# Reading a nanobody interface with Streptomyces MutT, mutation by mutation

The target is MutT from Streptomyces, an 8-oxo-dGTP pyrophosphatase of the NUDIX family. The binder is a 125-residue nanobody (VHH).

Target sequence: MPPEQYAETVMKATAFACLYFTDEHDNPLQLRAVYSRIHPWQLAGGTMDPGERPWETALRECREETGIVFDGPAKLLASVFGQPGREWPYATIGFVFEGGRLTSGQIRSLTLDPAEHDEARVLSMPEWQKLMPRRDFARLEAVVEARRTGTAAFFDSWDWEDQ

Starting nanobody: EVQLVESGGGLVQPGGSLRLSCAASGFTFSKYRMSWVRQAPGKGLEWIGRIKFNGFTRYNPSLKSLVTISRDNSKNTLYLQMNSLRAEDTATYYCARESPSELNGFGSPFYMDYWGQGTTVTVSS

Modelled complex:
Amino acid sequence: MPPEQYAETVMKATAFACLYFTDEHDNPLQLRAVYSRIHPWQLAGGTMDPGERPWETALRECREETGIVFDGPAKLLASVFGQPGREWPYATIGFVFEGGRLTSGQIRSLTLDPAEHDEARVLSMPEWQKLMPRRDFARLEAVVEARRTGTAAFFDSWDWEDQ
Amino acid sequence: EVQLVESGGGLVQPGGSLRLSCAASGFTFSKYRMSWVRQAPGKGLEWIGRIKFNGFTRYNPSLKSLVTISRDNSKNTLYLQMNSLRAEDTATYYCARESPSELNGFGSPFYMDYWGQGTTVTVSS
């Protein structure tokens, strides 16, 4: 069997990558997605393009969505596996990288992409808990903990659909 | 009703250039990502590239040197400029509107929810 024919028979996935930023008090930065009513608050990031590696995607999406040119090392905070769903026929693989701490000047100077995000907020974890669905907040908590401990989180049953 | 109508296809000689147009109607064109996709005879779909509302482009790495995507938001028109055309560039060329999936948040892929009927480019001596 030629390799390309065999490749059609194996599991398929798309991938995303993002960067986790906070202010100087470790309050997380999130962006409000204009395209989602259910999961509006998200980290800066997006889907990998053909030919990209996860770190390249994280840097590109961060610059496109926030204007930040991140120059730190690729440090993983979480990895994600999501099963195929009703509306998306492929699995999803995700990477959450460390973005560091932003000054208040950097936060005020964010440049959003209005086709994707209409607001940026930096809030405490109790404030995020009030605004986010429980599963979304649990993911954010794990990212916060991964930065604190230096041990990356892993989610292998990321379920985006709410049936 | 969302409509996308490609034009500008035809017969060109190898080494030639061609500019395709896509006229968009029925939606706020300036707020959407737009893509070009092609399909050579007997082959699968091949993504050419996309353009965001502000002119940022991304291209299939294998085609990057051959194509340029642009848009004119005042005319609701998407363009594909192709240069140094080769026989293997013979295909039907489609424009498509991209929308994000609402179900997966920022980790959701964009998908092409509306397509044009395509315009055929034939590269032959």

The site on MutT includes hydrophobic strand residues (Phe16, Val80, Val96, Phe155), loop aromatics (Tyr35, Trp88, Trp158, Trp160) and many acidic side chains (Asp49, Glu52, Glu61, Glu64, Asp113, Glu116). Numbering is sequential along each chain and follows no antibody scheme. Nothing here is measured; every structure and outcome is a computed prediction.

## 1. Gly107→Val

Gly107, in the binder's CDR3, only grazes the target's Phe16 and Gln42. Judged against the starting design, the Gly107→Val variant's predicted hold on the target is firmer.

Valine rests against MutT's Phe16, Gly45 and Gly46, probably filling space that glycine leaves empty. Elsewhere, binder Pro61 and Ser101 gain contact with target Pro50 and Trp88 respectively, and binder Glu102 hydrogen-bonds to the backbone of target Ile38. Val107 is carried forward.

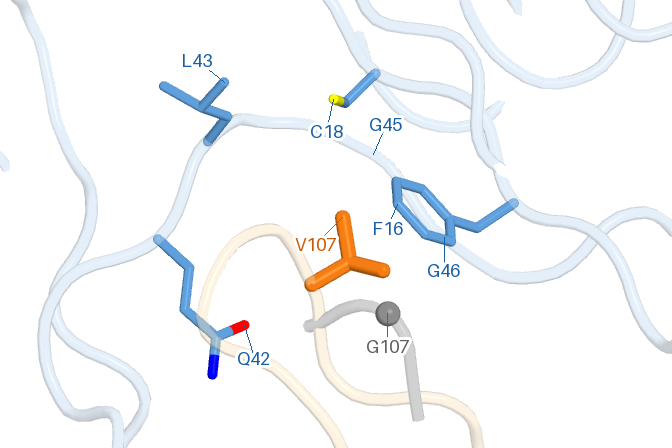
Gly107→Val near target Phe16, Gly45 and Gly46, with the old side chain gray, the new one orange and target residues blue. Throughout, dashed lines are the polar contacts of just the one model drawn; only those that persist from model to model count as bonds in the text.

## 2. Ser101→Leu

Ser101 in CDR3 lies against the target's Trp88. The way I read the prediction, Ser101→Leu is a non-event for binding.

Leucine reaches target Glu87 as well as Trp88, but binder Pro109 and Tyr111 lose their packing on that tryptophan. Gains and losses may cancel, and serine stays.

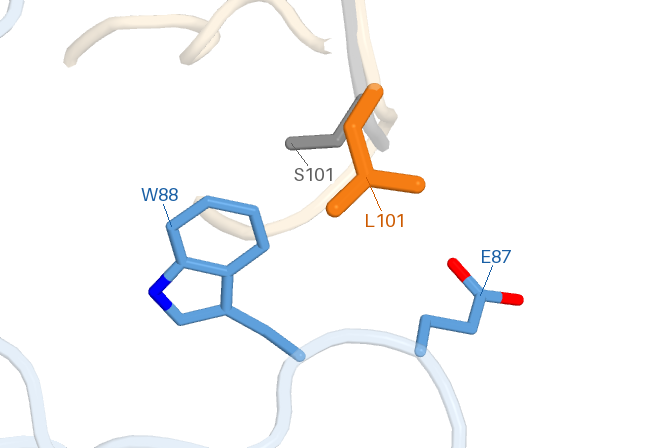
Ser101→Leu beside target Glu87 and Trp88.

## 3. Phe56→Asn

Phe56 in CDR2 leans on Glu64, in a target helix. Phe56→Asn makes predicted binding no different.

Asparagine finds no lasting partner, which suggests that the ring's contact with the glutamate is worth little. The mutation is not kept.

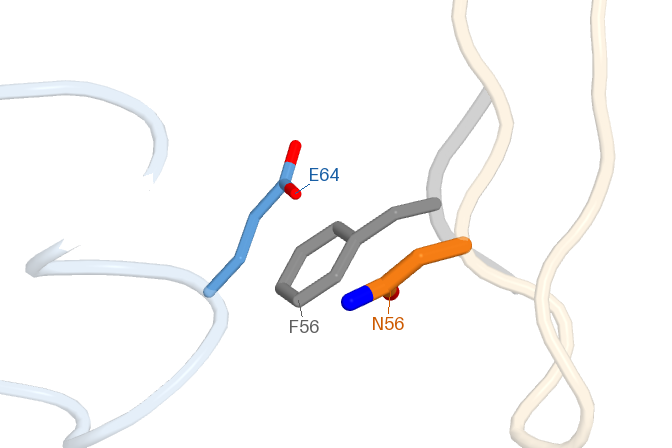
Phe56→Asn with target Glu64.

## 4. Arg50→Gln

Arg50 in CDR2 forms a salt bridge with target Asp49, while sitting near the like charge of target Arg60. Introduced into this binder, Arg50→Gln is a predicted setback for binding.

Glutamine makes no stable contact, and binder Arg58 switches its salt bridge from target Glu52 to Glu61. Pairing with Asp49 apparently outweighs the nearby repulsion, so Arg50 remains.

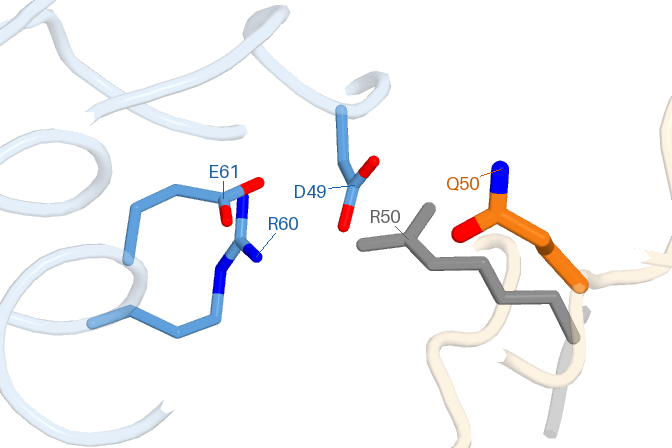
Arg50→Gln with target Asp49, Arg60 and Glu61.

## 5. Leu103→Gln

Leu103 in CDR3 touches the target's Trp88 and Thr92. The Leu103→Gln variant shows unchanged binding in the model.

Glutamine lies against target Trp88 and Trp160. A polar side chain of similar size seems able to cover this aromatic surface about as well, and the design keeps leucine.

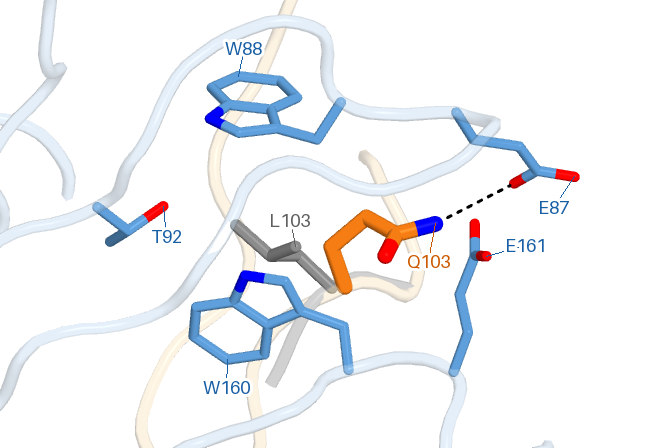
Leu103→Gln among target Trp88, Thr92 and Trp160.

## 6. Lys52→Phe

Lys52 in CDR2 makes salt bridges to the target's Glu61, Glu64 and Glu116. Computed against the best design so far, Lys52→Phe comes out strongly negative for binding.

Phenylalanine merely brushes target Glu64, and binder Leu103 loses contact with target Thr92. The likely cause is that a cluster of carboxylates loses its positive partner and gets a nonpolar ring instead. Lys52 stays.

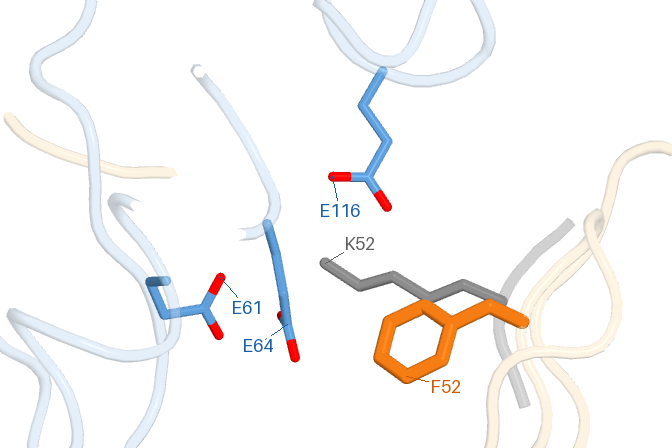
Lys52→Phe with target Glu61, Glu64 and Glu116.

## 7. Asn104→Ile

Asn104 in CDR3 sits against target Trp158 and Trp160. Judged against the best design so far, the Asn104→Ile variant's modelled hold is neither firmer nor looser.

Isoleucine contacts target Phe16, Thr92 and Trp160. However, binder Glu102 loses its hydrogen bond to target Ser36, and binder Leu103 leaves Thr92. This looks like an even trade, and it is not adopted.

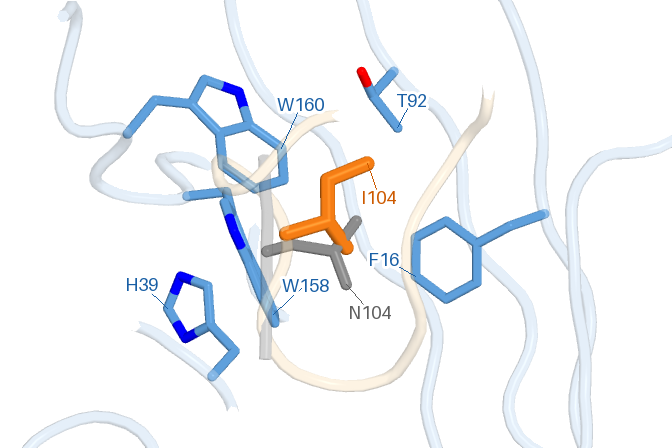
Asn104→Ile near target Phe16, Thr92, Trp158 and Trp160.

## 8. Phe53→Ala

Phe53 in CDR2 touches the target's Asp113–Ala115 loop in the starting model, but has no consistent contact in the best design so far. The way I see it, Phe53→Ala is a predicted gain for binding.

Alanine only skims target Asp113 and Ala115, so the contacts don't explain the result. Possibly a smaller residue lets CDR2 settle more easily beside that loop. Ala53 joins Val107 in the design.

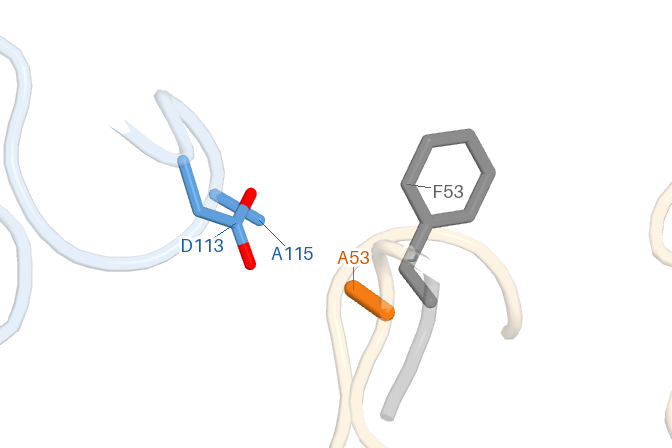
Phe53→Ala beside target Asp113 and Ala115.

## 9. Tyr111→His

Tyr111 in CDR3 packs against target Trp88. Tyr111→His makes no difference to computed binding.

Histidine hardly reaches the tryptophan, and contacts from binder Glu102 to the target's Ile38 backbone and from binder Phe106 to target Phe155 drop out. I infer that the tyrosine's packing is peripheral. The mutation is not kept.

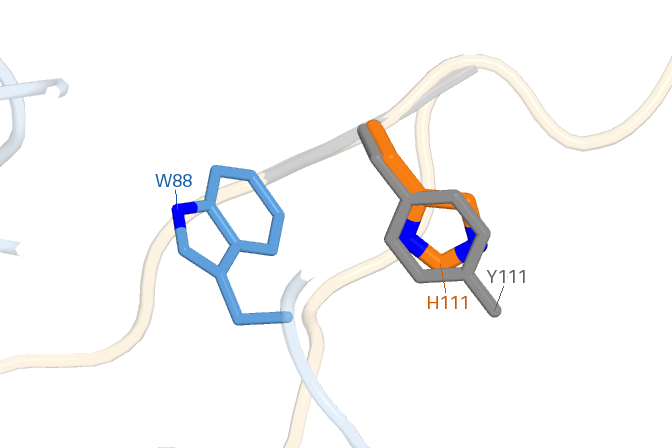
Tyr111→His with target Trp88.

## 10. Gly105→Asn

Gly105 in CDR3 makes glancing contact with target His39, Trp41, Gln42, Asp136, Arg139 and Trp160. Introduced here, Gly105→Asn is a neutral change for predicted binding.

Asparagine packs against MutT's His39 and Asp136, and hydrogen-bonds to its Arg139 and the Asp136 backbone. Those bonds may only repay the cost of stripping water from the polar groups. Glycine stays.

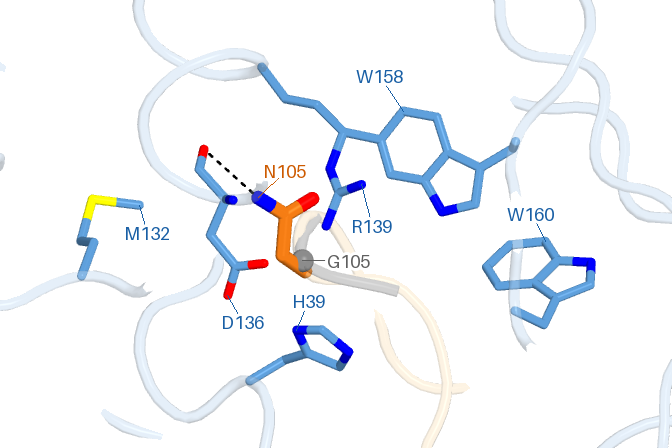
Gly105→Asn among target His39, Asp136 and Arg139.

## 11. Asn104→Asp

This mutation puts a charge on the CDR3 residue that contacts target Trp158 and Trp160. The Asn104→Asp variant shows unchanged predicted binding.

Aspartate touches target His39 and Trp160 and forms a salt bridge with Arg139, but it also lies near the target's Asp136. Repulsion plausibly offsets attraction, and asparagine remains.

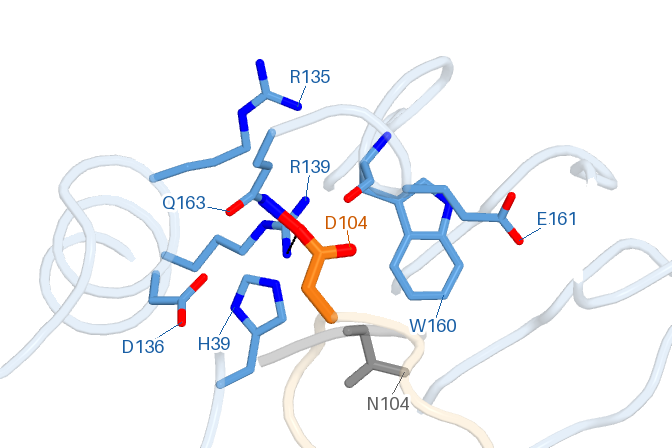
Asn104→Asp with target His39, Asp136, Arg139 and Trp160.

## 12. Ser101→Leu with Ala53 present

Ser101 in CDR3 still rests on target Trp88, but the binder now carries Ala53. Computed against the best design so far, Ser101→Leu comes out positive for binding.

Leucine also packs against Trp88, offering it more nonpolar surface. Binder Leu103 shifts from target Thr92 to Trp160, and binder Asn104 gains contact with target His39 and a backbone hydrogen bond to Arg139. Some contacts with target Ile38 and Gln42 are lost.

The same mutation is neutral in variant 2, so hydrophobicity alone is not the explanation. This time binder Pro109 and Tyr111 suffer no loss at Trp88, which may matter, though variation between predictions could also contribute. Leu101 is carried forward.

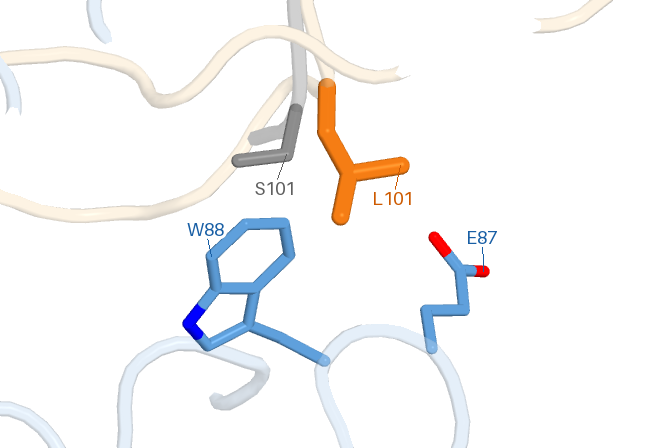
Ser101→Leu next to target Glu87 and Trp88.

## 13. Asn104→Ser

Asn104 in CDR3 now touches target His39 and Trp160, with hydrogen bonds to the target's Arg139 and Trp158 and the backbone of its Asp159, Trp160 and Asp162. Next to the best design so far, the Asn104→Ser variant's expected hold is neither firmer nor looser.

Serine keeps the bonds made by the binder's backbone, and its hydroxyl bonds to target Asp136 and Arg139. With isoleucine and aspartate also neutral, the position seems to offer alternative partners for different side chains. Asn104 stays.

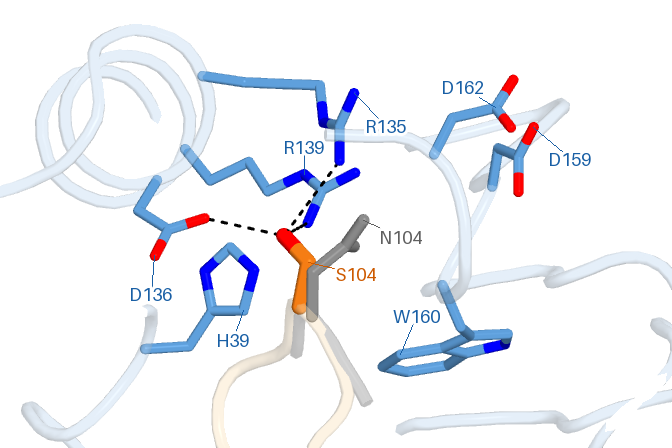
Asn104→Ser near target His39, Asp136, Arg139 and Trp160.

## 14. Val107→Leu

Val107 in CDR3 sits on the target strand residues Phe16, Gly45 and Gly46. As I read the model, Val107→Leu is a loss for binding.

Leucine keeps Phe16 and Gly46 but loses Gly45. Backbone hydrogen bonds from binder Asn104 to target Trp160 and from binder Phe106 to target Leu43 also disappear. Glycine seems to underfill this space, while leucine probably nudges the loop out of place. Valine remains.

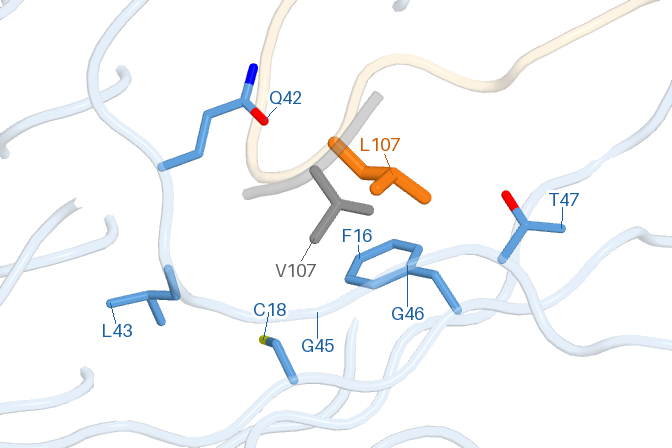
Val107→Leu with target Phe16, Leu43, Gly45 and Gly46.

## 15. Phe106→Trp

Phe106 in CDR3 nestles among target Phe16, Leu43, Val80, Val96, Arg139, Val143, Phe155 and Trp158, and its backbone bonds to that of Leu43. Phe106→Trp leaves predicted binding about the same.

Tryptophan retains most of these contacts, though not Leu43 or Trp158, and binder Asn104 gives up some of its own. The pocket appears to accept a larger ring without rewarding it. Phenylalanine stays.

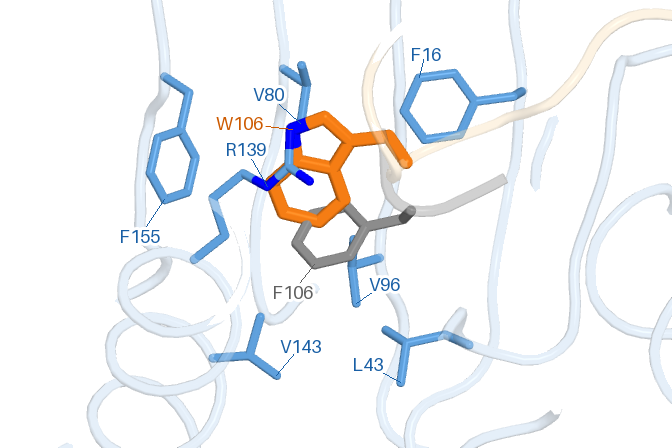
Phe106→Trp among target Phe16, Val80, Val96, Val143 and Phe155.

## 16. Asn54→Tyr

Asn54 in CDR2 contacts target Asp113. Introduced into this binder, Asn54→Tyr is predicted to be neutral for binding.

Tyrosine spreads over target Leu112, Asp113 and Pro114 and hydrogen-bonds to the Leu112 backbone. The contacts don't explain why this extra coverage earns nothing. It is not kept.

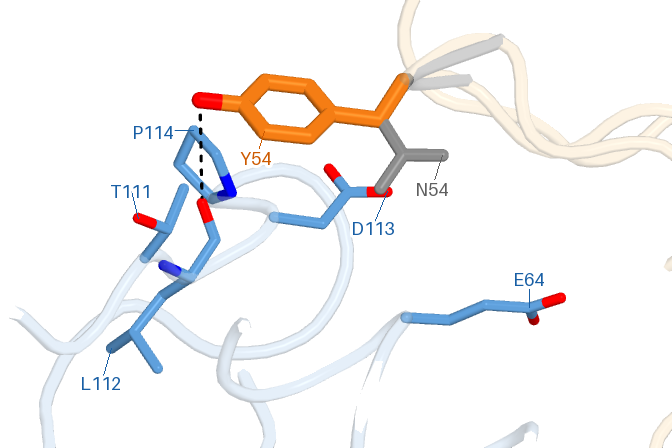
Asn54→Tyr beside target Leu112, Asp113 and Pro114.

## 17. Phe106→Gln

Here a polar amide replaces the CDR3 ring lodged among target Phe16, Val80, Val96, Phe155 and their neighbours. The Phe106→Gln variant shows reduced binding in the prediction.

Glutamine holds no consistent contact, and binder Asn104 loses its interactions with target His39 and Arg139. Since tryptophan is tolerated, the pocket probably needs a large hydrophobic group, which may also steady the adjoining loop. Phe106 is retained.

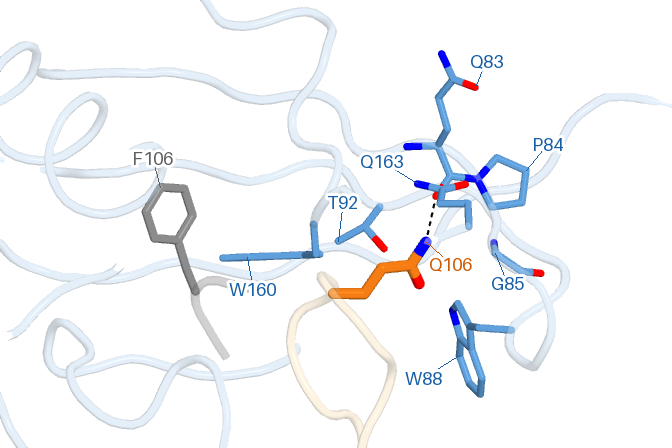
Phe106→Gln, with the earlier binder superposed on the variant's pose and target Gln83, Trp88, Thr92 and Trp160 drawn.

## The resulting design

The best design overall combines Phe53→Ala, Ser101→Leu and Gly107→Val. Its predicted binding is far better than that of the starting nanobody, and its interface is modelled with confidence.

Final sequence: EVQLVESGGGLVQPGGSLRLSCAASGFTFSKYRMSWVRQAPGKGLEWIGRIKANGFTRYNPSLKSLVTISRDNSKNTLYLQMNSLRAEDTATYYCARESPLELNGFVSPFYMDYWGQGTTVTVSS

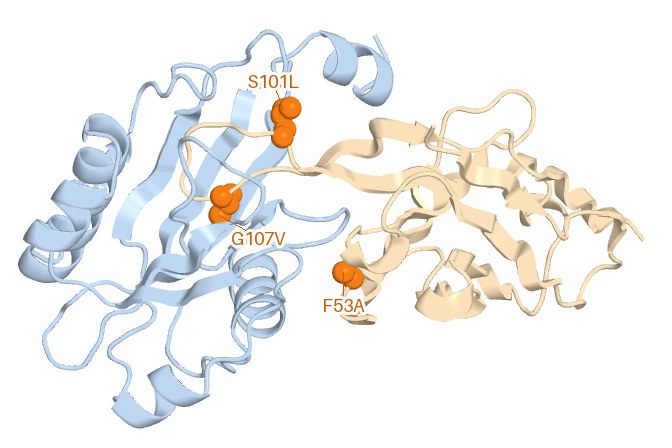
The whole complex, with MutT pale blue, the nanobody pale orange and its Ala53, Leu101 and Val107 side chains as orange spheres.

## What this target wants from a binder

In CDR3, the predictions favor hydrophobic side chains that fit. Binder position 106 wants an aromatic ring for the pocket around target Phe16, Val80, Val96 and Phe155. Position 107 does best with a compact valine over target Gly45 and Gly46. Leucine at 101 can help against target Trp88, although that gain appears only in the design carrying Ala53.

In CDR2, they favor positive charges facing MutT's acidic surface: above all Lys52, toward target Glu61 and Glu64, and also Arg50, toward target Asp49. Beside them, alanine is preferred to phenylalanine at 53.

The changes to avoid are removing either charge, putting a polar residue like glutamine at 106, and lengthening 107 to leucine. The substitutions tried at binder positions 54, 56, 103, 104, 105 and 111 leave predicted binding about level, even when they add hydrogen bonds or a salt bridge.